Q: The target is a KTSC domain-containing protein, with this sequence: MNDENTRAPEGQTPARPDIALFPVESNQVKAIGYDSATETLAMQFKHGAGAIYHYPGVTKELHEALMAAESIGKFFGKHIKPLPFTKYAPEPVAETAQQAEEAA

The starting nanobody is: EVQLVESGGGLVQAGGSLRLSCAASGFTISSYASDWYRQAPGKQRVVVASILKNGLKIYSNSVKGRFTISRDNAKNTVYLQMNSLKPEDTAVYYCAADRESYSDDDADYWGQGTQVTVSS

The predicted pose of the binder on its target:
Amino acid sequence: MNDENTRAPEGQTPARPDIALFPVESNQVKAIGYDSATETLAMQFKHGAGAIYHYPGVTKELHEALMAAESIGKFFGKHIKPLPFTKYAPEPVAETAQQAEEAA
Amino acid sequence: EVQLVESGGGLVQAGGSLRLSCAASGFTISSYASDWYRQAPGKQRVVVASILKNGLKIYSNSVKGRFTISRDNAKNTVYLQMNSLKPEDTAVYYCAADRESYSDDDADYWGQGTQVTVSS
């Protein structure tokens, strides 16, 4: 079997890219992450089973506009929700490294 | 006495072009994000192009590369240049102004819409 992914036995199945998620203030959106190298927005919602969505093709400028929006949920529904996406199985929001910054 | 008035819709053959105009009165259009929505028969209204207060332009994937949103602050008008039109672009097109500050979230303004029909 091909096992180029030495940490995961499922190396033949594409894994979810590792994009750290950070909590946001929104009635709809639980957490957001962004990978500028791949121009991919990661998003998790407060409703549903906690699936993680990746939106490729989200430019740095669009991500900055989202994070600056007064209503992240409204901005998402208008500009991001219609874009192509990949849905991944739920994963807990990373809480150890990122939550320490919020306490400061 | 806030108004948005769309114009420039019509019947056009596939591959053709139209330019929609959205004239604002009663407020300064550049103080808002401006949107073009469309609603095809039997479908929900969806945004296809937006221009933010800071000038950033955002397009849906279905129109990216074919449509161009622009704003003329001197004329208090937002435009949608629609090129390479396809039959699936047939819809009523609505102009909307969206306050980026939500101290009053019922401040959205809408035009009455203009019909665009693209024949094959």

A: Every structure and every change in binding discussed here is a prediction, not a measurement.

Q: Round 1 is D98F in the binder's CDR3, numbering sequentially along the chain. D98 forms salt bridges with target K74 and K78. What happens?

A: The substitution is predicted to diminish binding, so the starting design stays as the template, the best design so far. No reliable pose emerges, probably because phenylalanine cannot pair with the two positive lysines.

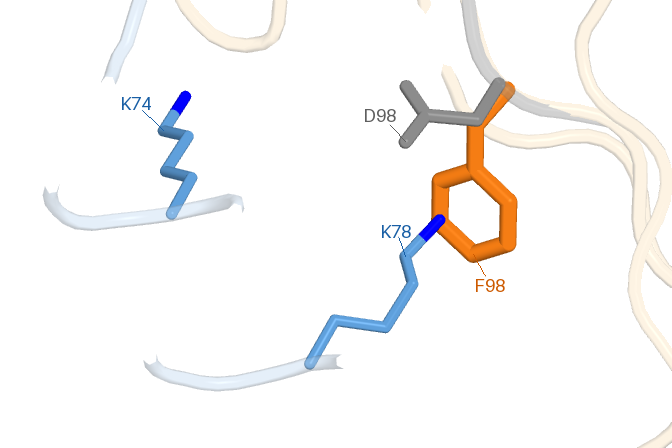
D98F beside target K74 and K78, with the old side chain gray, the new one orange and target residues blue. The close-ups each come from a single predicted structure, whose polar contacts are dashed; the text counts only contacts that most of the models share.

Q: Round 2 combines Y102S and D105L in CDR3. Y102 rests against target E70 and S71, while D105 has no lasting contact. How does the pair fare?

A: It is predicted to boost binding, and both substitutions enter the template. S102 grazes target S71 and K74, and L105 grazes target G73 and K74. That lysine also gains packing from binder D98 and a backbone hydrogen bond from binder D104. The loop may settle better around it, though neither substitution can be credited alone.

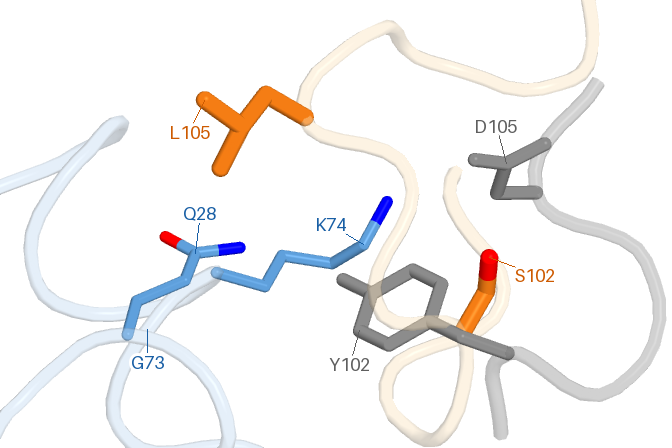
Y102S and D105L near target Q28, G73 and K74, with the old binder laid onto the new pose.

Q: In round 3, S103E replaces a CDR3 serine that only brushes target S71. Does that matter?

A: Predicted binding is essentially unchanged, and the template keeps S103. The glutamate forms a hydrogen bond with target Q28, which perhaps only repays the cost of taking a charged group partly out of water.

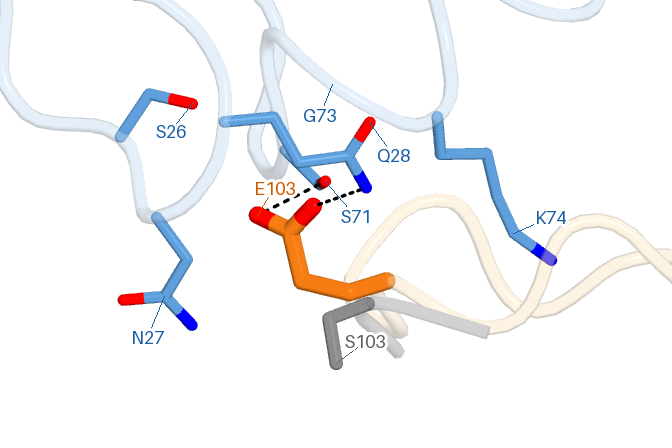
S103E with target S26, N27, Q28, S71, G73 and K74.

Q: Round 4 pairs S50I in CDR2 with L105W in CDR3. S50 lightly contacts target K78 and H79, as L105 does target G73 and K74. What is the result?

A: Binding is predicted to diminish sharply, so neither is kept. The complex cannot be modelled with confidence. Both side chains grow, making crowding plausible, but either could be responsible.

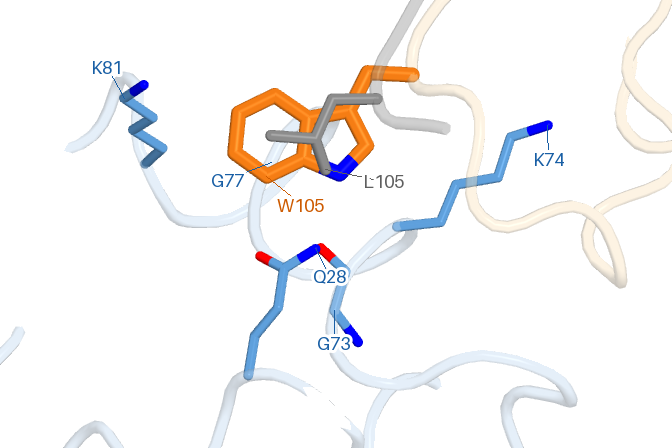
L105W among target Q28, G73, K74, G77 and K81.

Q: What about round 5, S101G? This CDR3 serine has a backbone hydrogen bond to target E70.

A: Glycine is predicted to diminish binding, and serine stays. The bond disappears, leaving G101 in faint contact with target E70 and S71. A more flexible backbone may hold the bonding geometry less well.

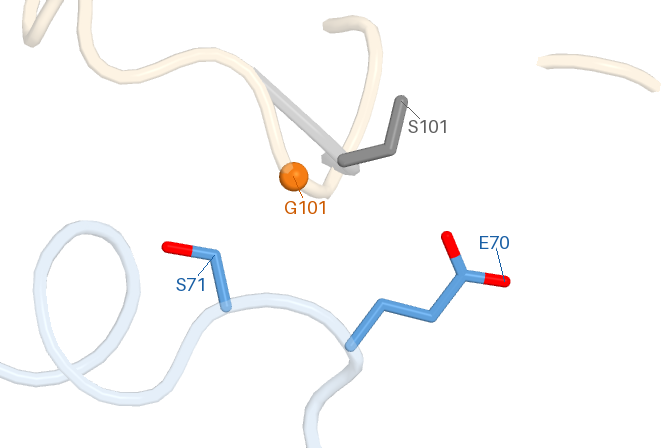
S101G next to target E70 and S71.

Q: Round 6 brings D35Y in CDR1 and L105V in CDR3. D35 packs against target K78 and forms a salt bridge with it, and L105 skims target G73 and K74. How does this compare?

A: The pair is predicted to diminish binding greatly and is dropped. With no dependable pose, the cause is uncertain. Losing the charge opposite target K78 is a likely one, though the shorter valine could contribute.

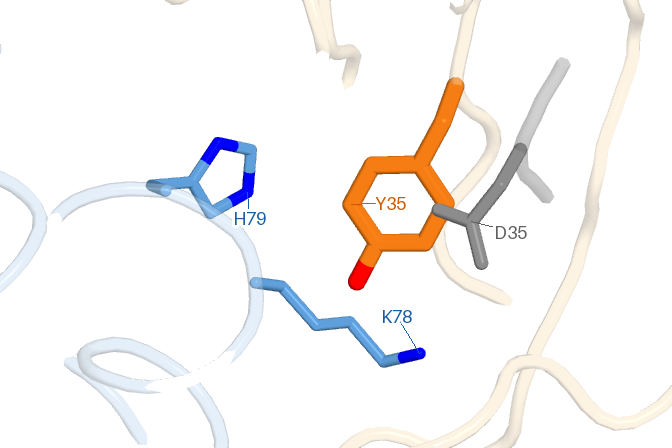
D35Y beside target K78 and H79.

Q: Round 7 is S50N alone, at the CDR2 serine that brushes target K78 and H79. What does asparagine do?

A: It is predicted to diminish binding, so the template stands. N50 packs against target H79 and hydrogen-bonds to it, but binder D35 loses its packing on target K78. The larger residue seems to gain its contacts at a neighbour's expense.

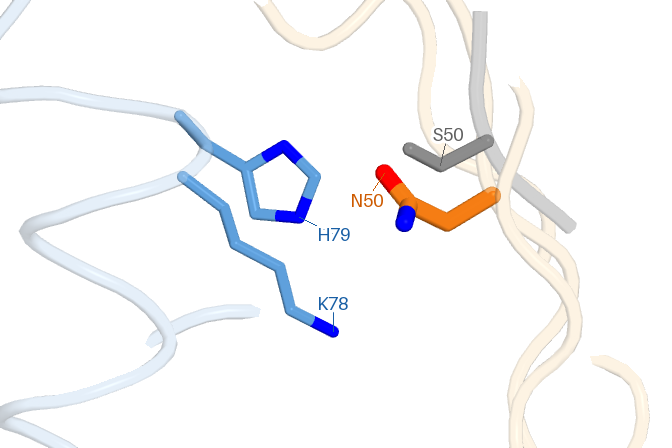
S50N with target K78 and H79.

Q: Round 8 puts S102K into CDR3, where serine grazes target S71 and K74. What follows?

A: Modelled binding stays about level, and S102 is retained. K102 lies against target E70 and S71, and binder D108 gains a salt bridge to target K74. However, binder K53 loses its salt bridge to target E70, and binder S101 and D104 lose their backbone hydrogen bonds. The gains and losses appear to cancel.

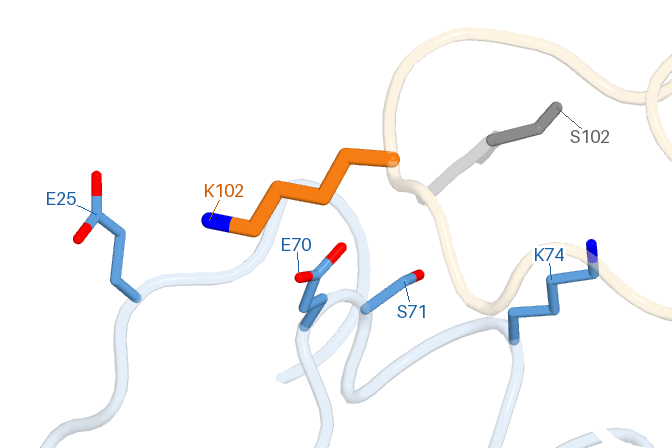
S102K near target E25, E70, S71 and K74.

Q: Round 9 makes S101H and S103Q in CDR3. S101 has its backbone bond to target E70, and S103 just reaches target S71. What is the outcome?

A: Together they are predicted to diminish binding, and neither carries forward. H101 packs against target E70 without the hydrogen bond, while Q103 only skims target N27 and S71. As with glycine, the loop may lose a shape that serine supports.

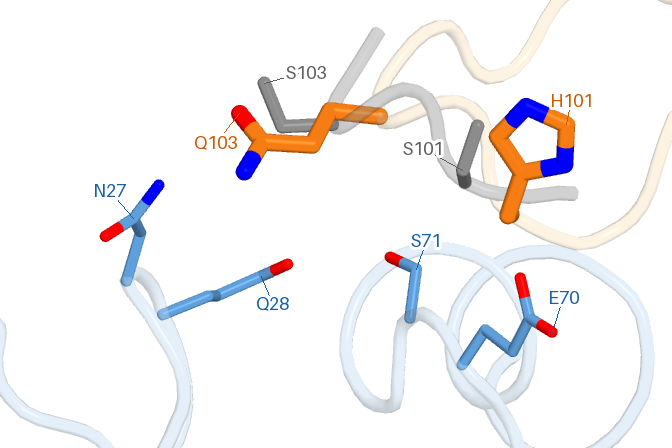
S101H and S103Q with target N27, Q28, E70 and S71.

Q: Round 10 joins I58F in CDR2 with D98W in CDR3. I58 nestles against target L62, F75 and H79. D98 packs against target K74 and pairs with its charge and that of target K78. How do the aromatics fare?

A: They are predicted to diminish binding severely and are set aside. No convincing pose is found. Removing the aspartate is probably costly, as in round 1, so the effect of I58F itself remains unclear.

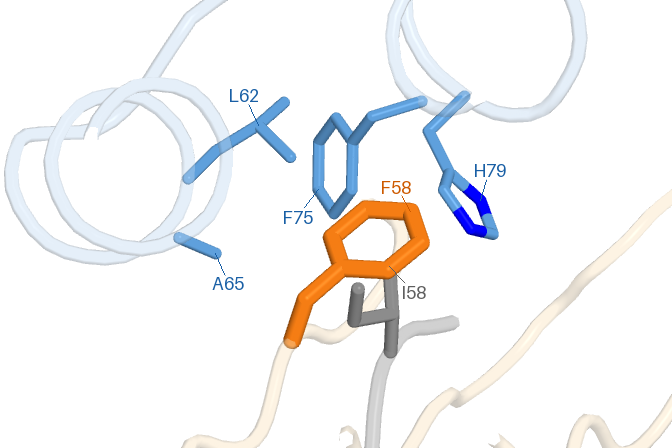
I58F among target L62, A65, F75 and H79.

Q: Round 11 has D35W in CDR1 and E100L in CDR3. D35 has its packing and salt bridge with target K78, whereas E100 sits near the like charge of target E70. What is the net effect?

A: Binding is predicted to diminish steeply, leaving the template as it is. There is no trustworthy pose to inspect. Any relief from repulsion at binder position 100 is presumably outweighed by putting a bulky, neutral ring at 35.

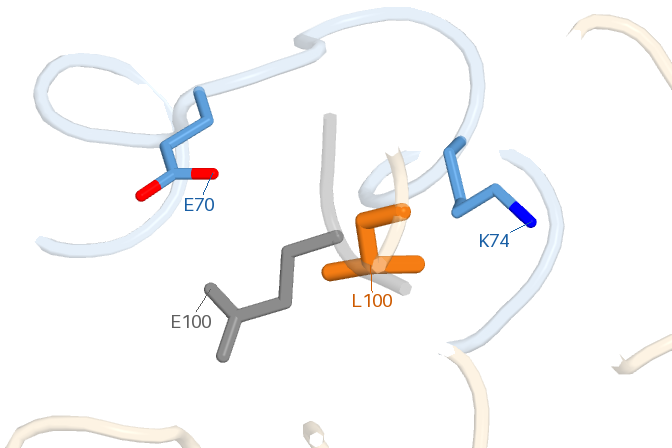
E100L near target E70 and K74, with the variant laid onto the earlier design's pose.

Q: Round 12 tries S102Y and L105G in CDR3. S102 lightly touches target S71 and K74, and L105 target G73 and K74. What comes of it?

A: This pair is predicted to diminish binding greatly and is discarded. Its placement on the target is uncertain. Tyrosine made contacts in the starting design, so glycine may be loosening the loop, but losing S102 could matter too.

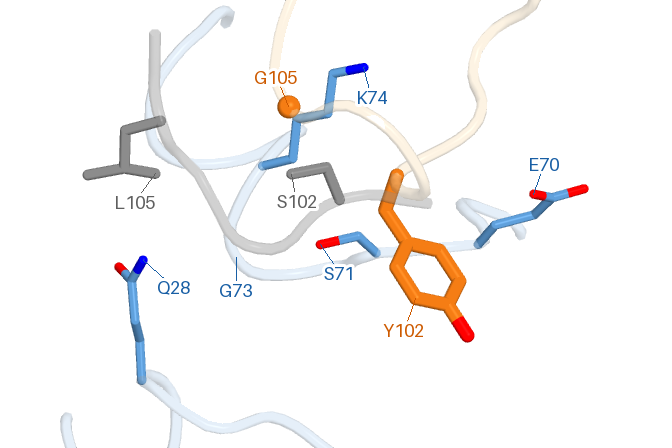
S102Y and L105G with target Q28, E70, S71, G73 and K74.

Q: Round 13 combines S50T in CDR2 and S103Y in CDR3. The serines have only glancing contacts, the first with target K78 and H79, the second with target S71. What changes?

A: The substitutions are predicted to diminish binding, so both serines remain. T50 presses against target H79, and Y103 brushes target S71 and K74. Binder D35 loses its packing on target K78, and binder S101 its bond to target E70. The echo of S50N suggests that position 50 has little spare room.

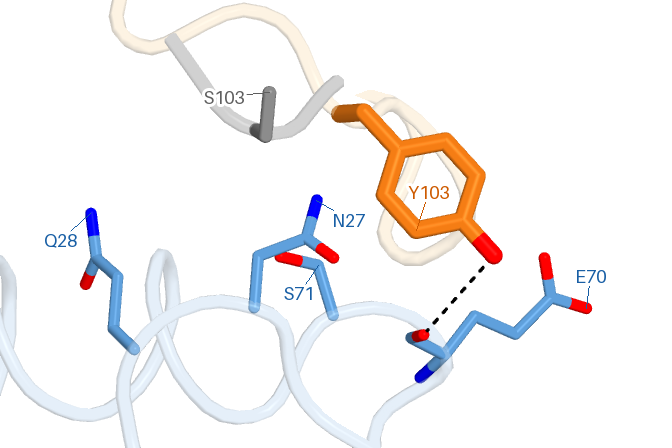
S103Y near target N27, Q28, E70 and S71.

Q: Round 14 is D35E, at the CDR1 aspartate that packs against and pairs with target K78. How does the other acid compare?

A: Glutamate is predicted to diminish binding and is not adopted. It keeps both the packing and the salt bridge, so the contacts do not explain the drop. Its extra length may make the fit less comfortable.

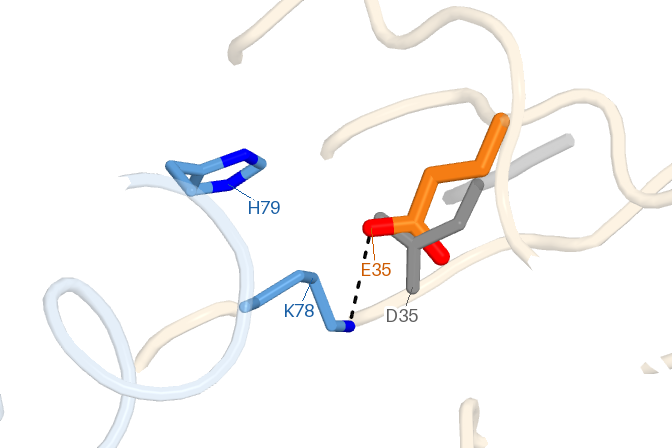
D35E beside target K78 and H79.

Q: Round 15 pairs L56F in CDR2 with D104S in CDR3. L56 rests on target A65, and D104 has a backbone hydrogen bond to target K74. What happens here?

A: The pair is predicted to boost binding, and this design becomes the template. F56 spans target E61 and A65, S104 preserves the backbone bond, and binder R99 gains its own to target K74. The broader ring may cover the target helix better, and serine may help CDR3 settle, but their shares cannot be separated.

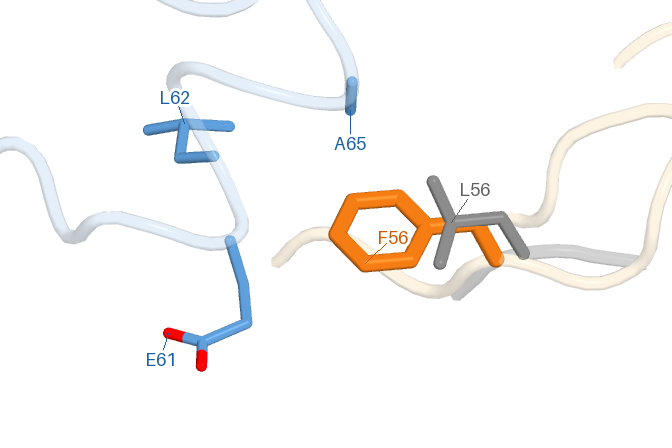
L56F with target E61, L62 and A65.

Q: Round 16 makes S101T and S104W in CDR3. S101 now packs against target E70 besides forming a backbone bond to it, and S104 has its backbone bond to target K74. What is the verdict?

A: They are predicted to diminish binding sharply, and both are dropped. T101 keeps the packing but loses the hydrogen bond. W104 retains its bond to target K74, yet the one from binder R99 goes. Added branching or bulk probably distorts the loop.

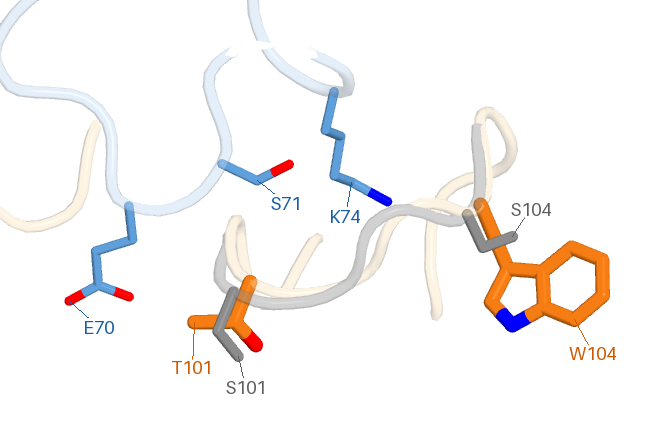
S101T and S104W beside target E70, S71 and K74.

Q: Round 17 introduces F56D in CDR2 and S104A in CDR3. F56 lies on target E61 and A65, and S104 makes the backbone bond to target K74. How does that turn out?

A: Binding is predicted to diminish greatly, so the template holds. No reliable pose results. Aspartate would remove the ring's packing and put negative charge near target E61, making it the likelier culprit, though alanine is not tested separately.

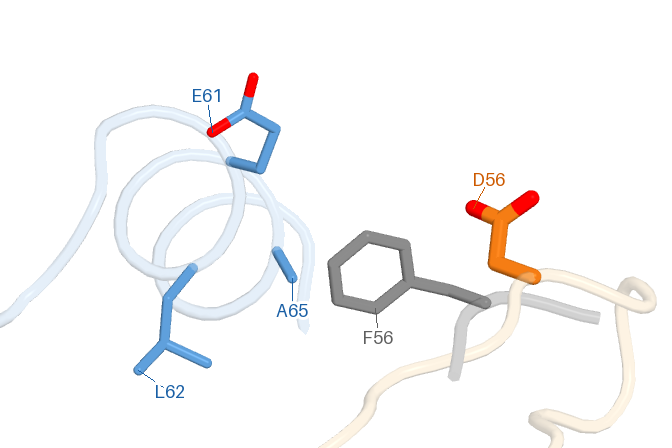
F56D near target E61, L62 and A65.

Q: Round 18 combines I58V in CDR2 with S101N in CDR3. I58 contacts target L62, F75 and H79, while S101 has its packing and backbone bond with target E70. What is the effect?

A: The combination is predicted to diminish binding and is not kept. V58 holds target F75 and H79 but misses L62, N101 merely grazes target E70 and S71, and binder F56 leaves target E61. Binder V47 gains packing and S50 a hydrogen bond with target H79, and binder L52 meets target F75, but these apparently do not compensate.

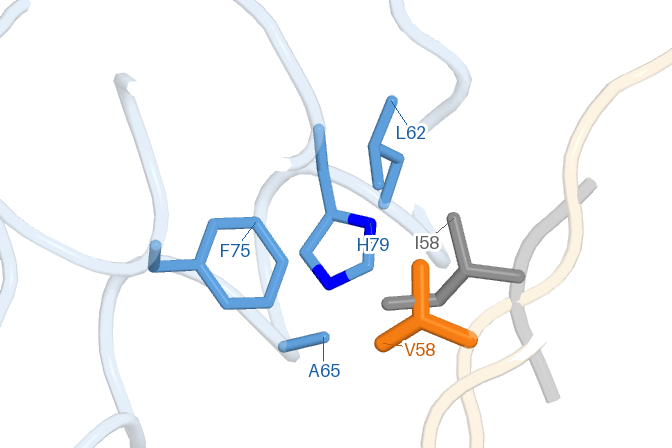
I58V among target L62, A65, F75 and H79.

Q: Round 19 is A107P, at a CDR3 alanine with no persistent target contact. What does proline do?

A: It is predicted to boost binding and joins the template. P107 has no stable target contact either, but binder S102 gains a backbone hydrogen bond to target K74, and binder L105 now packs against target K78. Proline restricts the backbone, so it may favor the loop's bound shape.

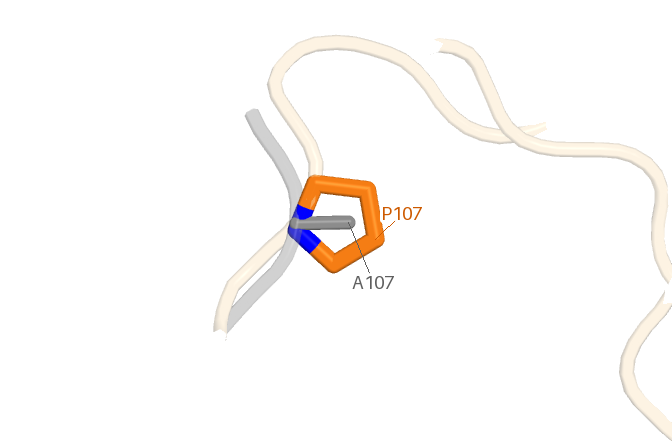
A107P, with no target residue close enough to be drawn.

Q: Which design is best overall?

A: The template from round 19, carrying L56F, Y102S, D104S, D105L and A107P. It is predicted to bind far better than the start, with a confidently modelled interface. Its sequence is: EVQLVESGGGLVQAGGSLRLSCAASGFTISSYASDWYRQAPGKQRVVVASILKNGFKIYSNSVKGRFTISRDNAKNTVYLQMNSLKPEDTAVYYCAADRESSSSLDPDYWGQGTQVTVSS

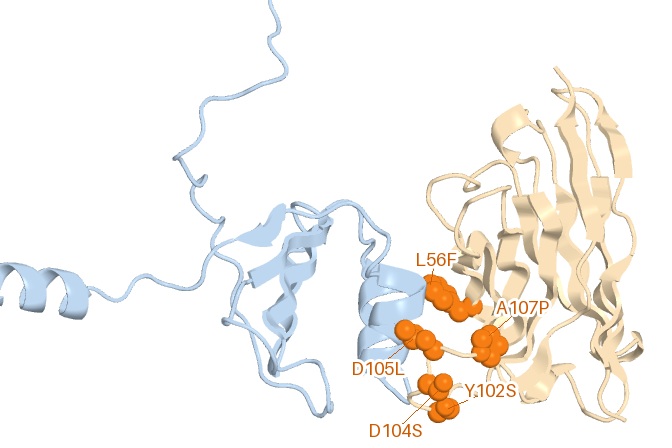
The whole final complex, with the target pale blue, the binder pale orange and side chains that differ from the start as orange spheres.

Q: What does this target want from a binder?

A: The predictions favor aspartates facing its lysines: binder D35 for target K78, and binder D98 for both K74 and K78. Binder K53 supplies a positive partner for target E70. They also favor hydrophobic side chains against the target's helices: binder F56 on E61, L62 and A65, binder I58 on L62, F75 and H79, binder L105 on K74, G77 and K78, and framework V47 on K78.

In CDR3, shape appears to matter alongside charge. The favored loop has serines at 101, 102 and 104 and proline at 107, with backbone hydrogen bonds linking R99, S102 and S104 to target K74.

The predictions argue against aromatics in place of either key aspartate, a longer acid at binder position 35, anything larger than serine at 50, and replacing S101. Negative charge at 56 also looks unfavorable, though that evidence comes from a paired substitution. An added contact is not enough for a predicted gain, especially when it displaces existing ones.